Redesigning a minibinder against a ZPR1 zinc finger domain protein

The most distinctive residue of this site is a tryptophan, the only one there, sitting in a loop just after a short helix near the start of the target chain. The target is a ZPR1 zinc finger domain-containing protein from Thermoplasmata. Every structure and every binding outcome described here is computed; nothing has been measured.

Target sequence: MLKQEEIDILKSIWKKDAENFMTCPKCGSSLTIVQLGPRVKPGVDRILYETVVECSRCSFNIKTSSFTVYGAVKDFDDETIEIASWSSTGSREVYTFNHHLDKNLLKELKSSGELVEFLIVNGYAIVVIG

Starting binder, 86 residues: SSESVKLLRKIKRILKRVLKELEKRKKKNPEAAELIPVVKKILRAVDFALPFGPLAFLYVYFRIHGAPSEREFKRLINFAEKELLN

Here is the predicted structure of the unmutated complex.
């Protein structure tokens, strides 16, 4: 069950998303998002997408590099996740990334062996797509 | 930045509780079942934003992967106020 305060927090998120989420934390001006990609880097067997979030007024920016990995959770601890997947040539491979994912979700995925898509951003497996 | 991370973690806890309540109701309440993917999408956006900290990264996720519609968000809030408010 929820308190009204908690519902009000959820409401404020959508107001901010609709109106103000794209505000520079350094100067308060607008941020813009430029998604660059796809591209292939030498020595990387994945197609990479880059996203640059930059301020319209000051020098604030963040650059991200991302790709997806389709696989099953092999193992994890508080800081890392091992994903059993495939290389670009079709070989079975285990990849290790950092993460901030929910431990109960990871336990369920490890137990089931379900194949899911992960978004890897700057070395972190942050999102389960699927 | 530490305030944004605290807020994101609080939002995550609230949404996980909402998801749990929707899962309990999904077999007898079709609206609860329809809201589960909406809540899961928001949780993925929160997980995306946490390593960075600023709330703006929820919007980056939504720009890349799509946001819940205004109608979907309104249905979620109305459901929470009607069915989940203590």
């Amino acid at each position: 069950m929820l308190k009204q305060e908690e519902i009000d927090i959820l409401k404020s998120i959508w107001k901010k998303d609709a109106e103000n989420f794209m505000t520079c934390p350094k100067c308060g001006s607008s941020l813009t998002i430029v998604q660059l990609g796809p591209r292939v880097k030498p020595g990387v067997d994945r197609i990479l997408y880059e996203t640059v979030v930059e301020c319209s007024r000051c020098s604030f920016n963040i650059k991200t590099s991302s790709f997806t990995v389709y696989g099953a959770v092999k193992d994890f601890d508080d800081e890392t996740i091992e994903i059993a997947s495939w290389s670009s040539t079709g070989s079975r491979e285990v990849y290790t990334f950092n993460h901030h994912l929910d431990k109960n979700l990871l336990k369920e995925l490890k137990s089931s062996g379900e194949l899911v898509e992960f978004l890897i951003v700057n070395g972190y497996a942050i999102v389960v797509i699927g | 930045s530490s305030e944004s991370v605290k807020l994101l973690r609080k939002i995550k806890r609230i949404l996980k509780r909402v998801l749990k309540e929707l899962e309990k109701r999904k077999k007898k309440n079709p609206e609860a079942a329809e809201l589960i993917p909406v809540v899961k999408k928001i949780l993925r956006a929160v997980d995306f934003a946490l390593p960075f900290g600023p709330l703006a990264f929820l919007y980056v996720y939504f720009r890349i992967h799509g946001a819940p519609s205004e109608r979907e968000f309104k249905r979620l809030i109305n459901f929470a106020e009607k069915e989940l408010l203590n």

That tryptophan is the target's W14. Around it lies a largely greasy surface: I7, I9, L10 and I13 on the helix, F21 and M22 just beyond, and strands carrying V53, I62, L119, V121 and I126. Charge is scattered at E6, K11, K15 and E117. The binder is a bundle of four helices. Helix 1 lies along the target's first helix, with I11 and I14 on I9 and R17 paired with E6. Helices 2 and 3 cover the strands through F48, F52, F57 and V60. Helix 4 sets F73 against W14 and pairs E81 with K11, and the chain ends beside M1 and L2. This is the first template, and each design below is compared with the best one so far.

The first design carries K10L, E21G and F48L. With these applied, contact with the target is predicted to weaken, so the template stays. In the template, K10 lies on target I9, E21 grazes M1, and F48 covers L119, V121 and I126. The new contacts can't be read reliably. Leucine is smaller than phenylalanine and has no ring, which may cost cover over the strands, but the three substitutions can't be separated.

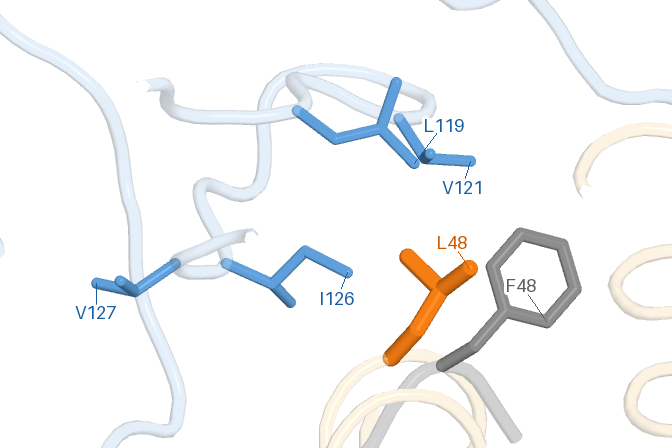
F48L in close-up, with the old side chain in gray, the new one in orange and target residues L119, V121, I126 and V127 in blue. Dashes in these pictures mark polar contacts in a single prediction; only those that persist from model to model count as bonds in the text.

The next design combines E21D, Y59I and Y61R, and yields a binder predicted to grip the target less firmly than the template, which is kept. Y59 leaves F21 and, as isoleucine, touches I126. R61 gains hydrogen bonds to the backbone of S12 and T23, but it also sits near K15. Two positive charges close together probably offset some of that gain. The whole binder shifts in this model, so no single substitution can be blamed.

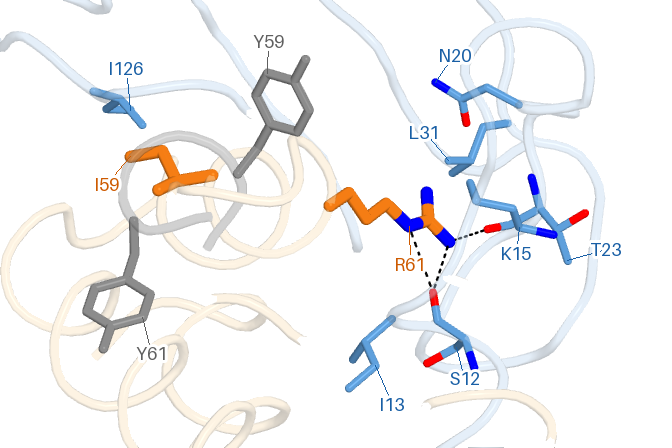
Y61R and Y59I, with the old binder laid onto the new pose and target residues S12, I13, K15, N20, T23, L31 and I126.

D47N comes alone, and its interaction is predicted to gain strength over the template. It becomes the new template. Residue 47, on helix 2, only grazes the target before and after: L101 and I126 as aspartate, I126 and V127 as asparagine. The likely benefit is the loss of a negative charge beside a nonpolar patch.

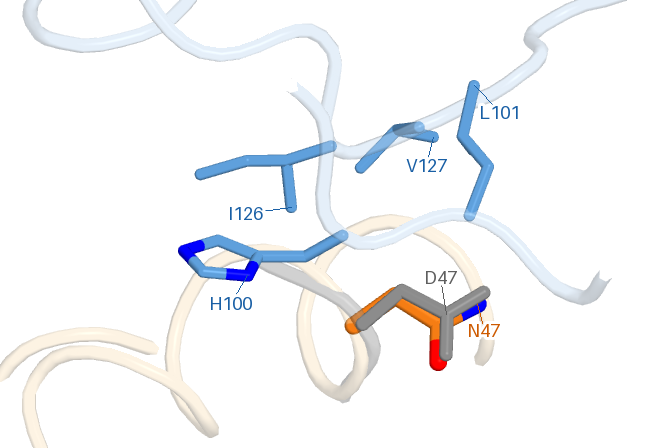
D47N beside target residues H100, L101, I126 and V127.

Under N47V with L55N, binding is predicted to be far worse, and the template stands. V47 packs more closely on I126 than N47 did, while N55 stays against F21 where L55 had been. A polar amide is a poorer partner for a phenylalanine ring than leucine is, which may explain part of the loss, though the pair was only tried together.

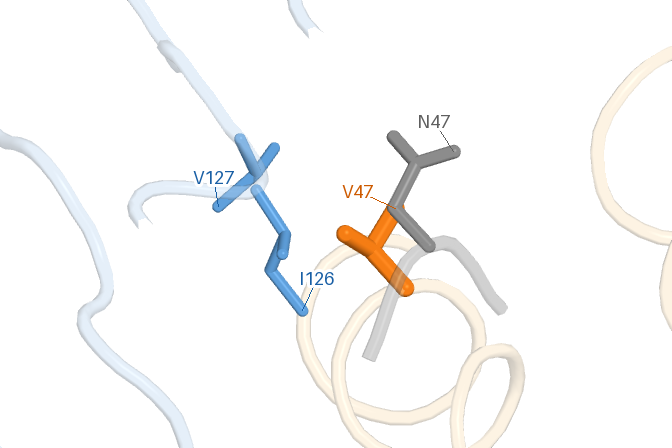
N47V beside target residues I126 and V127.

With A56P and L58I applied, contact with the target should weaken by a large margin, so neither is carried forward. P56, near the start of helix 3, touches F21 as well as the M22 that A56 already met. Residue 58 has no lasting contact in either form. The contacts don't explain so large a drop, nor do they show which substitution causes it.

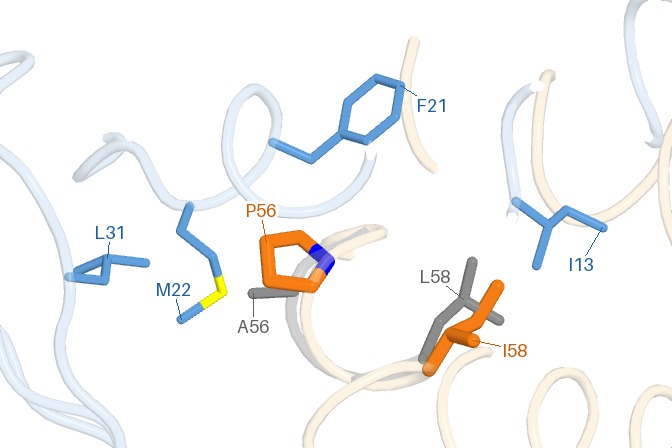
A56P and L58I beside target residues I13, F21, M22 and L31.

N86Y, at the end of the chain, yields a binder predicted to hold the target less firmly than the template, which stays. N86 rests on M1, and its backbone hydrogen bonds with the backbone of L2. Y86 keeps that bond and spreads over M1, L2 and K3. More contact doesn't help here, perhaps because the ring is too bulky for the spot.

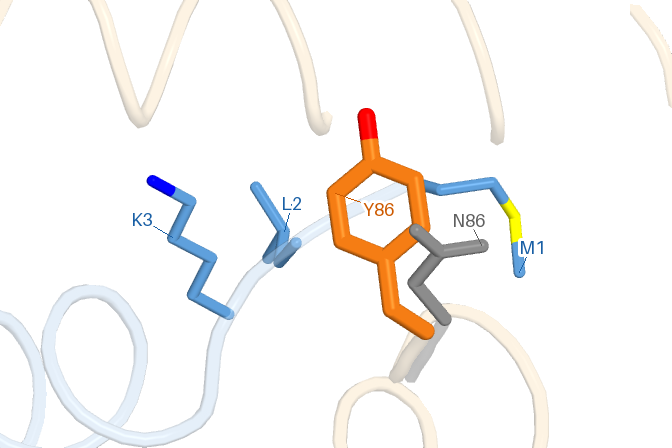
N86Y beside target residues M1, L2 and K3.

The interaction made by the E21V and E70Y design is predicted to keep about the strength of the template, which isn't replaced. V21 loses the faint touch E21 had on M1. Y70 lies against W14, which E70 only brushed. Two aromatic rings usually pack well, yet no net gain appears, and a small benefit from one substitution could be hidden by a small cost from the other.

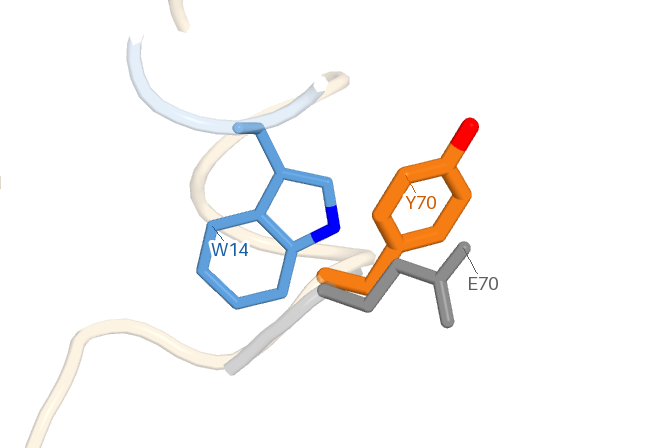
E70Y beside target residue W14.

Under N47D with L55K, binding is expected to be far worse, and the template is unchanged. D47 is back to grazing I126, and K55 lies on F21 in place of leucine. Each substitution puts a charge against a nonpolar part of the target, which is a plausible reason for the loss. How much each contributes is unknown.

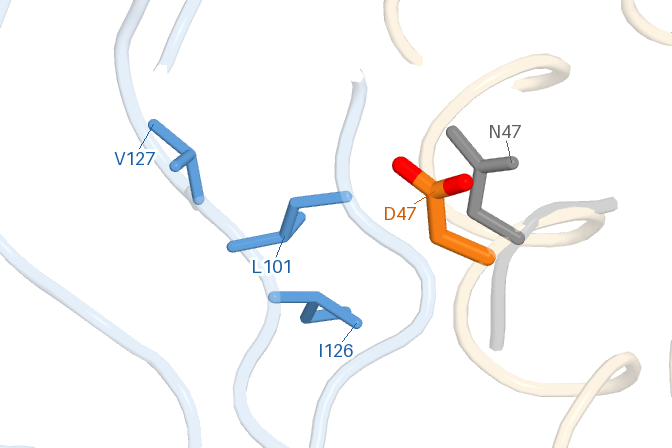
N47D beside target residues L101, I126 and V127.

When A80R is applied, contact with the target is predicted to weaken, and the template is kept. A80, on helix 4, sits on I7. R80 reaches instead to M1 and L2, packing on both and hydrogen-bonding to their backbone. In the same model, E81 loses its salt bridge with K11. The long, charged side chain is probably too large for a place that suits alanine.

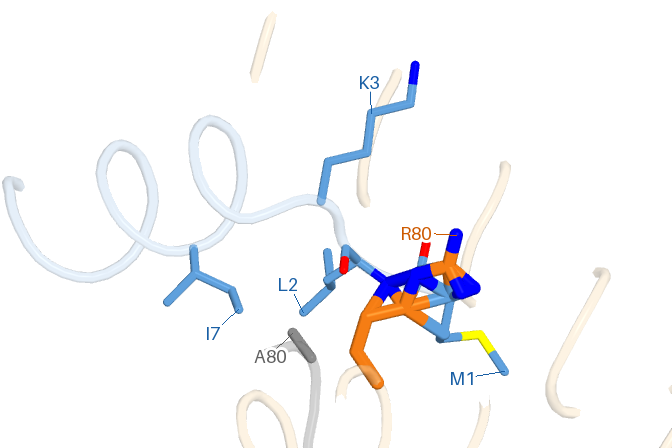
A80R beside target residues M1, L2, K3 and I7.

P51F, A56P and N86Q together yield a binder predicted to grip the target more firmly than the template, and all three are carried forward. P51 touched H100 and I126, whereas F51 covers V121, N122, Y124 and I126. P56 only brushes T23. Q86 gives up packing on M1 but keeps the backbone hydrogen bond with L2. The broad, aromatic F51 is the most visible gain, but this design alone can't divide the credit.

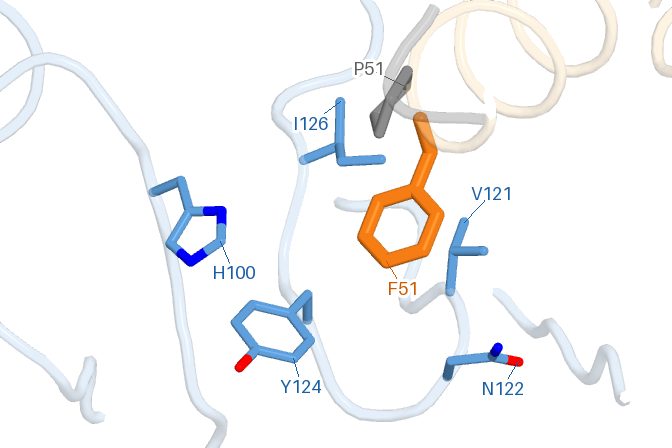
P51F beside target residues H100, V121, N122, Y124 and I126.

The interaction made by the I14W, L19V and Q86I design is predicted to lose much of the template's strength, so the template stays. The binder's new W14 hydrogen-bonds to target E6 and packs on E6 and I9, but loses L10. V19 no longer reaches I129. I86 gains packing on M1, L2 and K3. Tryptophan may simply be too big where isoleucine nestled among E6, I9 and L10, though the three changes remain tangled.

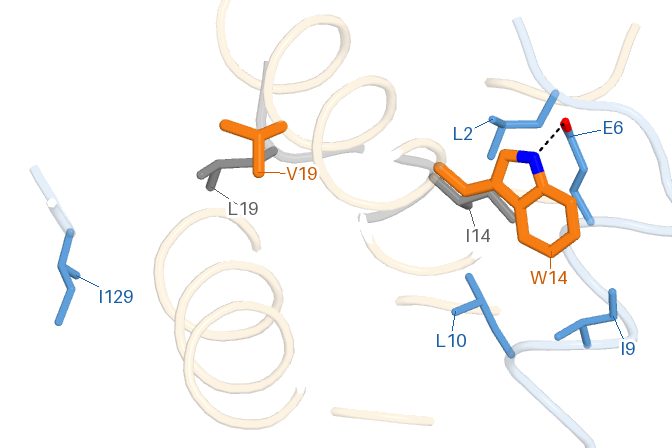
I14W and L19V beside target residues L2, E6, I9, L10 and I129.

Under R44N with A67L, binding is predicted to be far worse, and neither is kept. R44, on helix 2, forms a salt bridge with E117 and packs on V128. N44 has only V127. L67 does gain packing on W14. Asparagine carries no charge to pair with E117, which probably matters, although A67L wasn't tested apart from it.

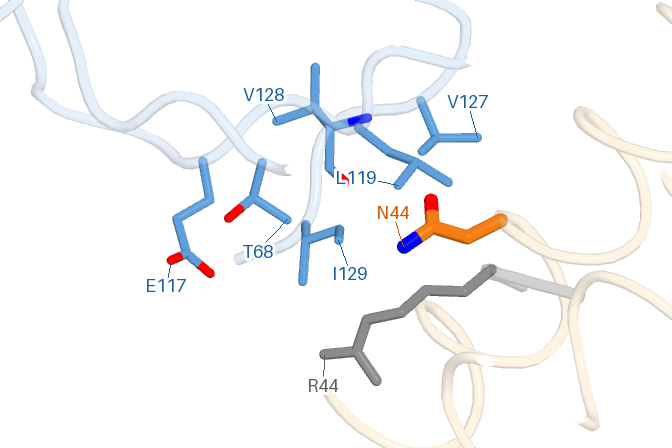
R44N beside target residues T68, E117, L119, V127, V128 and I129.

With V46T and N47D applied, contact with the target should weaken, and the template holds. Residue 46 makes no lasting contact in either form. In this template, N47 packs on I126 and its side chain hydrogen-bonds to the backbone of V128; D47 merely grazes I126. A negative charge again seems poorly suited to this spot, though V46T may share the blame.

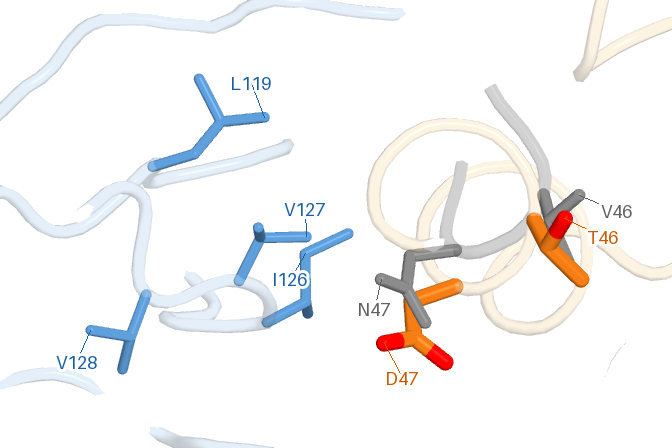
N47D and V46T beside target residues L119, I126, V127 and V128.

F51P, made alone, yields a binder predicted to grip the target far less firmly than the template, which is kept. F51 covers V121, N122, Y124 and I126, while P51 reaches only H100. The smaller residue has no aromatic ring to fill that area. As a single change, this isolates the value of F51 in the present template.

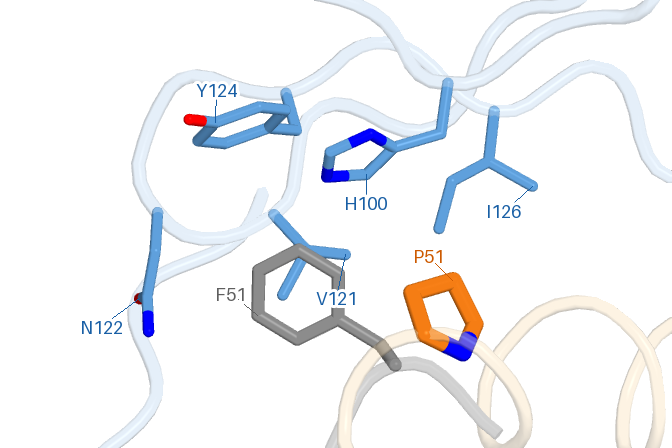
F51P beside target residues H100, V121, N122, Y124 and I126.

The interaction made by the S69K variant is predicted to lose much of its strength against the template, so S69 remains. Residue 69, in the loop before helix 4, barely meets W14 as either serine or lysine. R44 also loses its salt bridge with E117 in this model, but that is far from the substitution. The contacts offer no clear reason for the result.

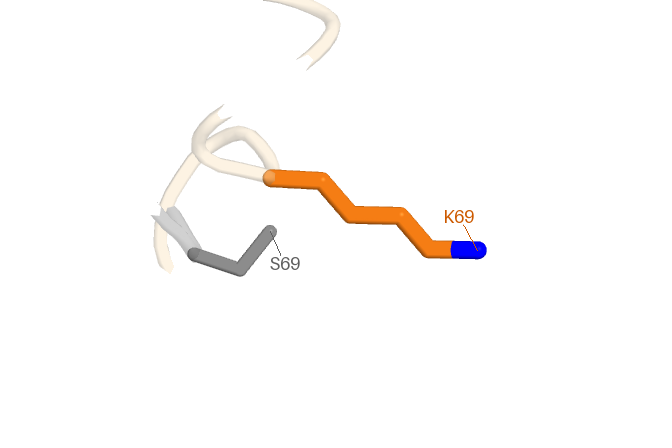
S69K, with no target residue close enough to be drawn.

Under R9K with P54N, binding is predicted to be better, and both join the template. Residue 9 has no lasting contact with the target, and lysine keeps arginine's positive charge. N54 stays on P25, as P54 did. Elsewhere, R44 moves onto L119 and I129 and I42 reaches I13. The direct contacts hardly change, so they don't explain the gain or say which substitution provides it.

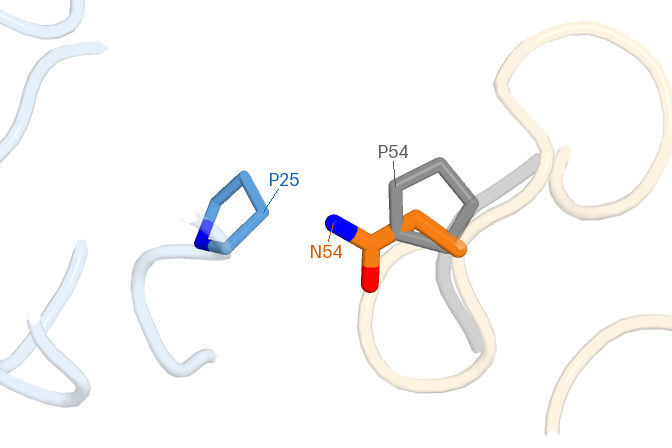
P54N beside target residue P25.

When P56A is applied, contact with the target is predicted to weaken greatly, and P56 stays. A56 packs on M22, whereas P56 only brushes F21, M22 and T23, so the direct contacts would not have suggested a loss. The salt bridge between R44 and E117 also disappears, and losing that pairing of charges may be part of the cost. In this template, at least, proline is clearly preferred to alanine.

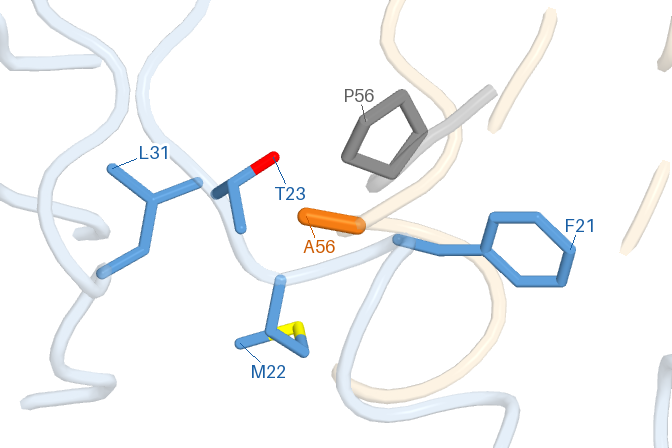
P56A beside target residues F21, M22, T23 and L31.

F57V, Y59Q and I77F together yield a binder predicted to hold the target less firmly than the template, which is kept. V57 keeps I62 but loses V53 and F60. Q59 touches M22 and gives up Y59's packing on I13, K15 and F21 along with its hydrogen bond to the backbone of I13. F77 adds W14 to its contacts with L10 and K11. Losing two aromatic rings on helix 3 probably outweighs gaining one on helix 4, but the three weren't separated.

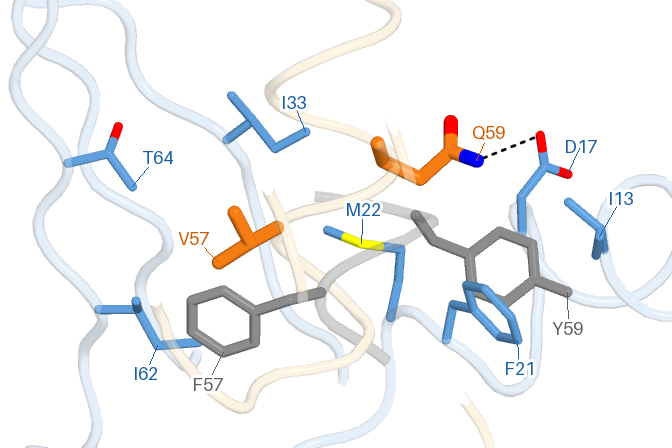
Y59Q and F57V beside target residues I13, D17, F21, M22, I33, I62 and T64.

The interaction made by the L84I variant is predicted to keep about the strength of the template, which isn't replaced. I84 packs on M1 as well as L2, and the backbone hydrogen bond with L2 remains. The two side chains are equally nonpolar and alike in size, which fits the even result.

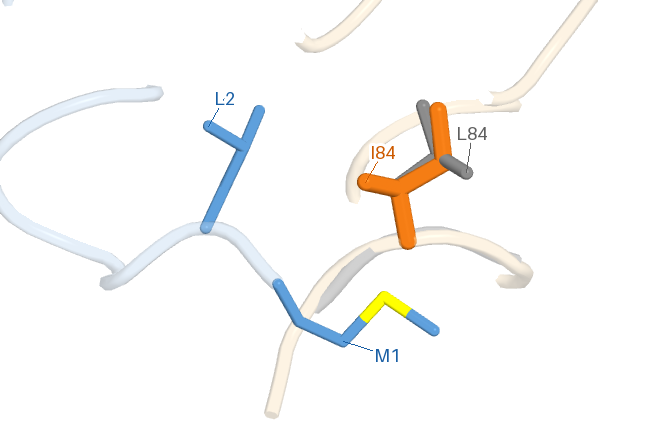
L84I beside target residues M1 and L2.

The best design overall is therefore the template that carries R9K, D47N, P51F, P54N, A56P and N86Q. It is predicted to bind far better than the starting binder.

Final binder: SSESVKLLKKIKRILKRVLKELEKRKKKNPEAAELIPVVKKILRAVNFALFFGNLPFLYVYFRIHGAPSEREFKRLINFAEKELLQ

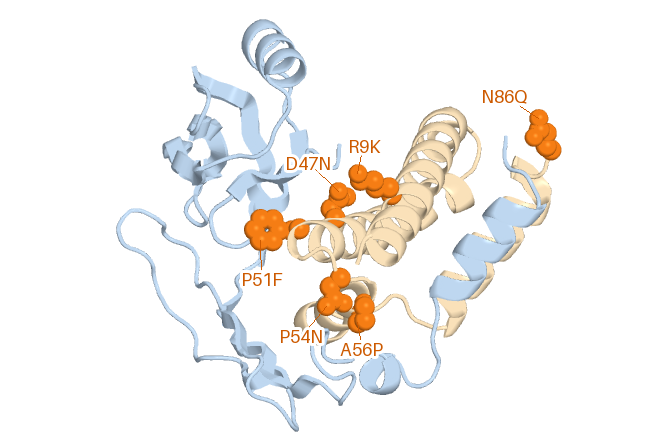
The whole final complex, with the target in pale blue, the binder in pale orange and the side chains that differ from the start as orange spheres.

What the predictions favor for this target is a mostly nonpolar binder face with a few well-placed charges. Along the target's first helix, I11, I14 and L15 cover I9, L10 and I13, while F73 and I77 hold the area around L10, K11 and W14. Over the strands, an aromatic residue at 51 has the clearest support, since removing it alone costs a great deal. F48 and F57 also look worth keeping, though each was replaced only alongside other changes. Near F21, leucine at 55 and tyrosine at 59 seem better than the replacements tried, with the same caution.

Charge should go where it finds a partner: R17 with E6, E81 with K11, and R44 with E117. It should stay away from position 47, where asparagine outranks aspartate in every comparison, although two of those included another change. Position 80 wants a small residue. At 86, tyrosine is disfavored, while glutamine belongs to an improved set without having been tested alone. Position 84 accepts leucine or isoleucine. Proline at 56 and serine at 69 are worth keeping for their predicted effect, even though their contacts don't explain it. Above all, added contact is not a reliable sign of better binding here: Y86 and R80 both touch more of the target's first residues, and both are predicted to bind less well.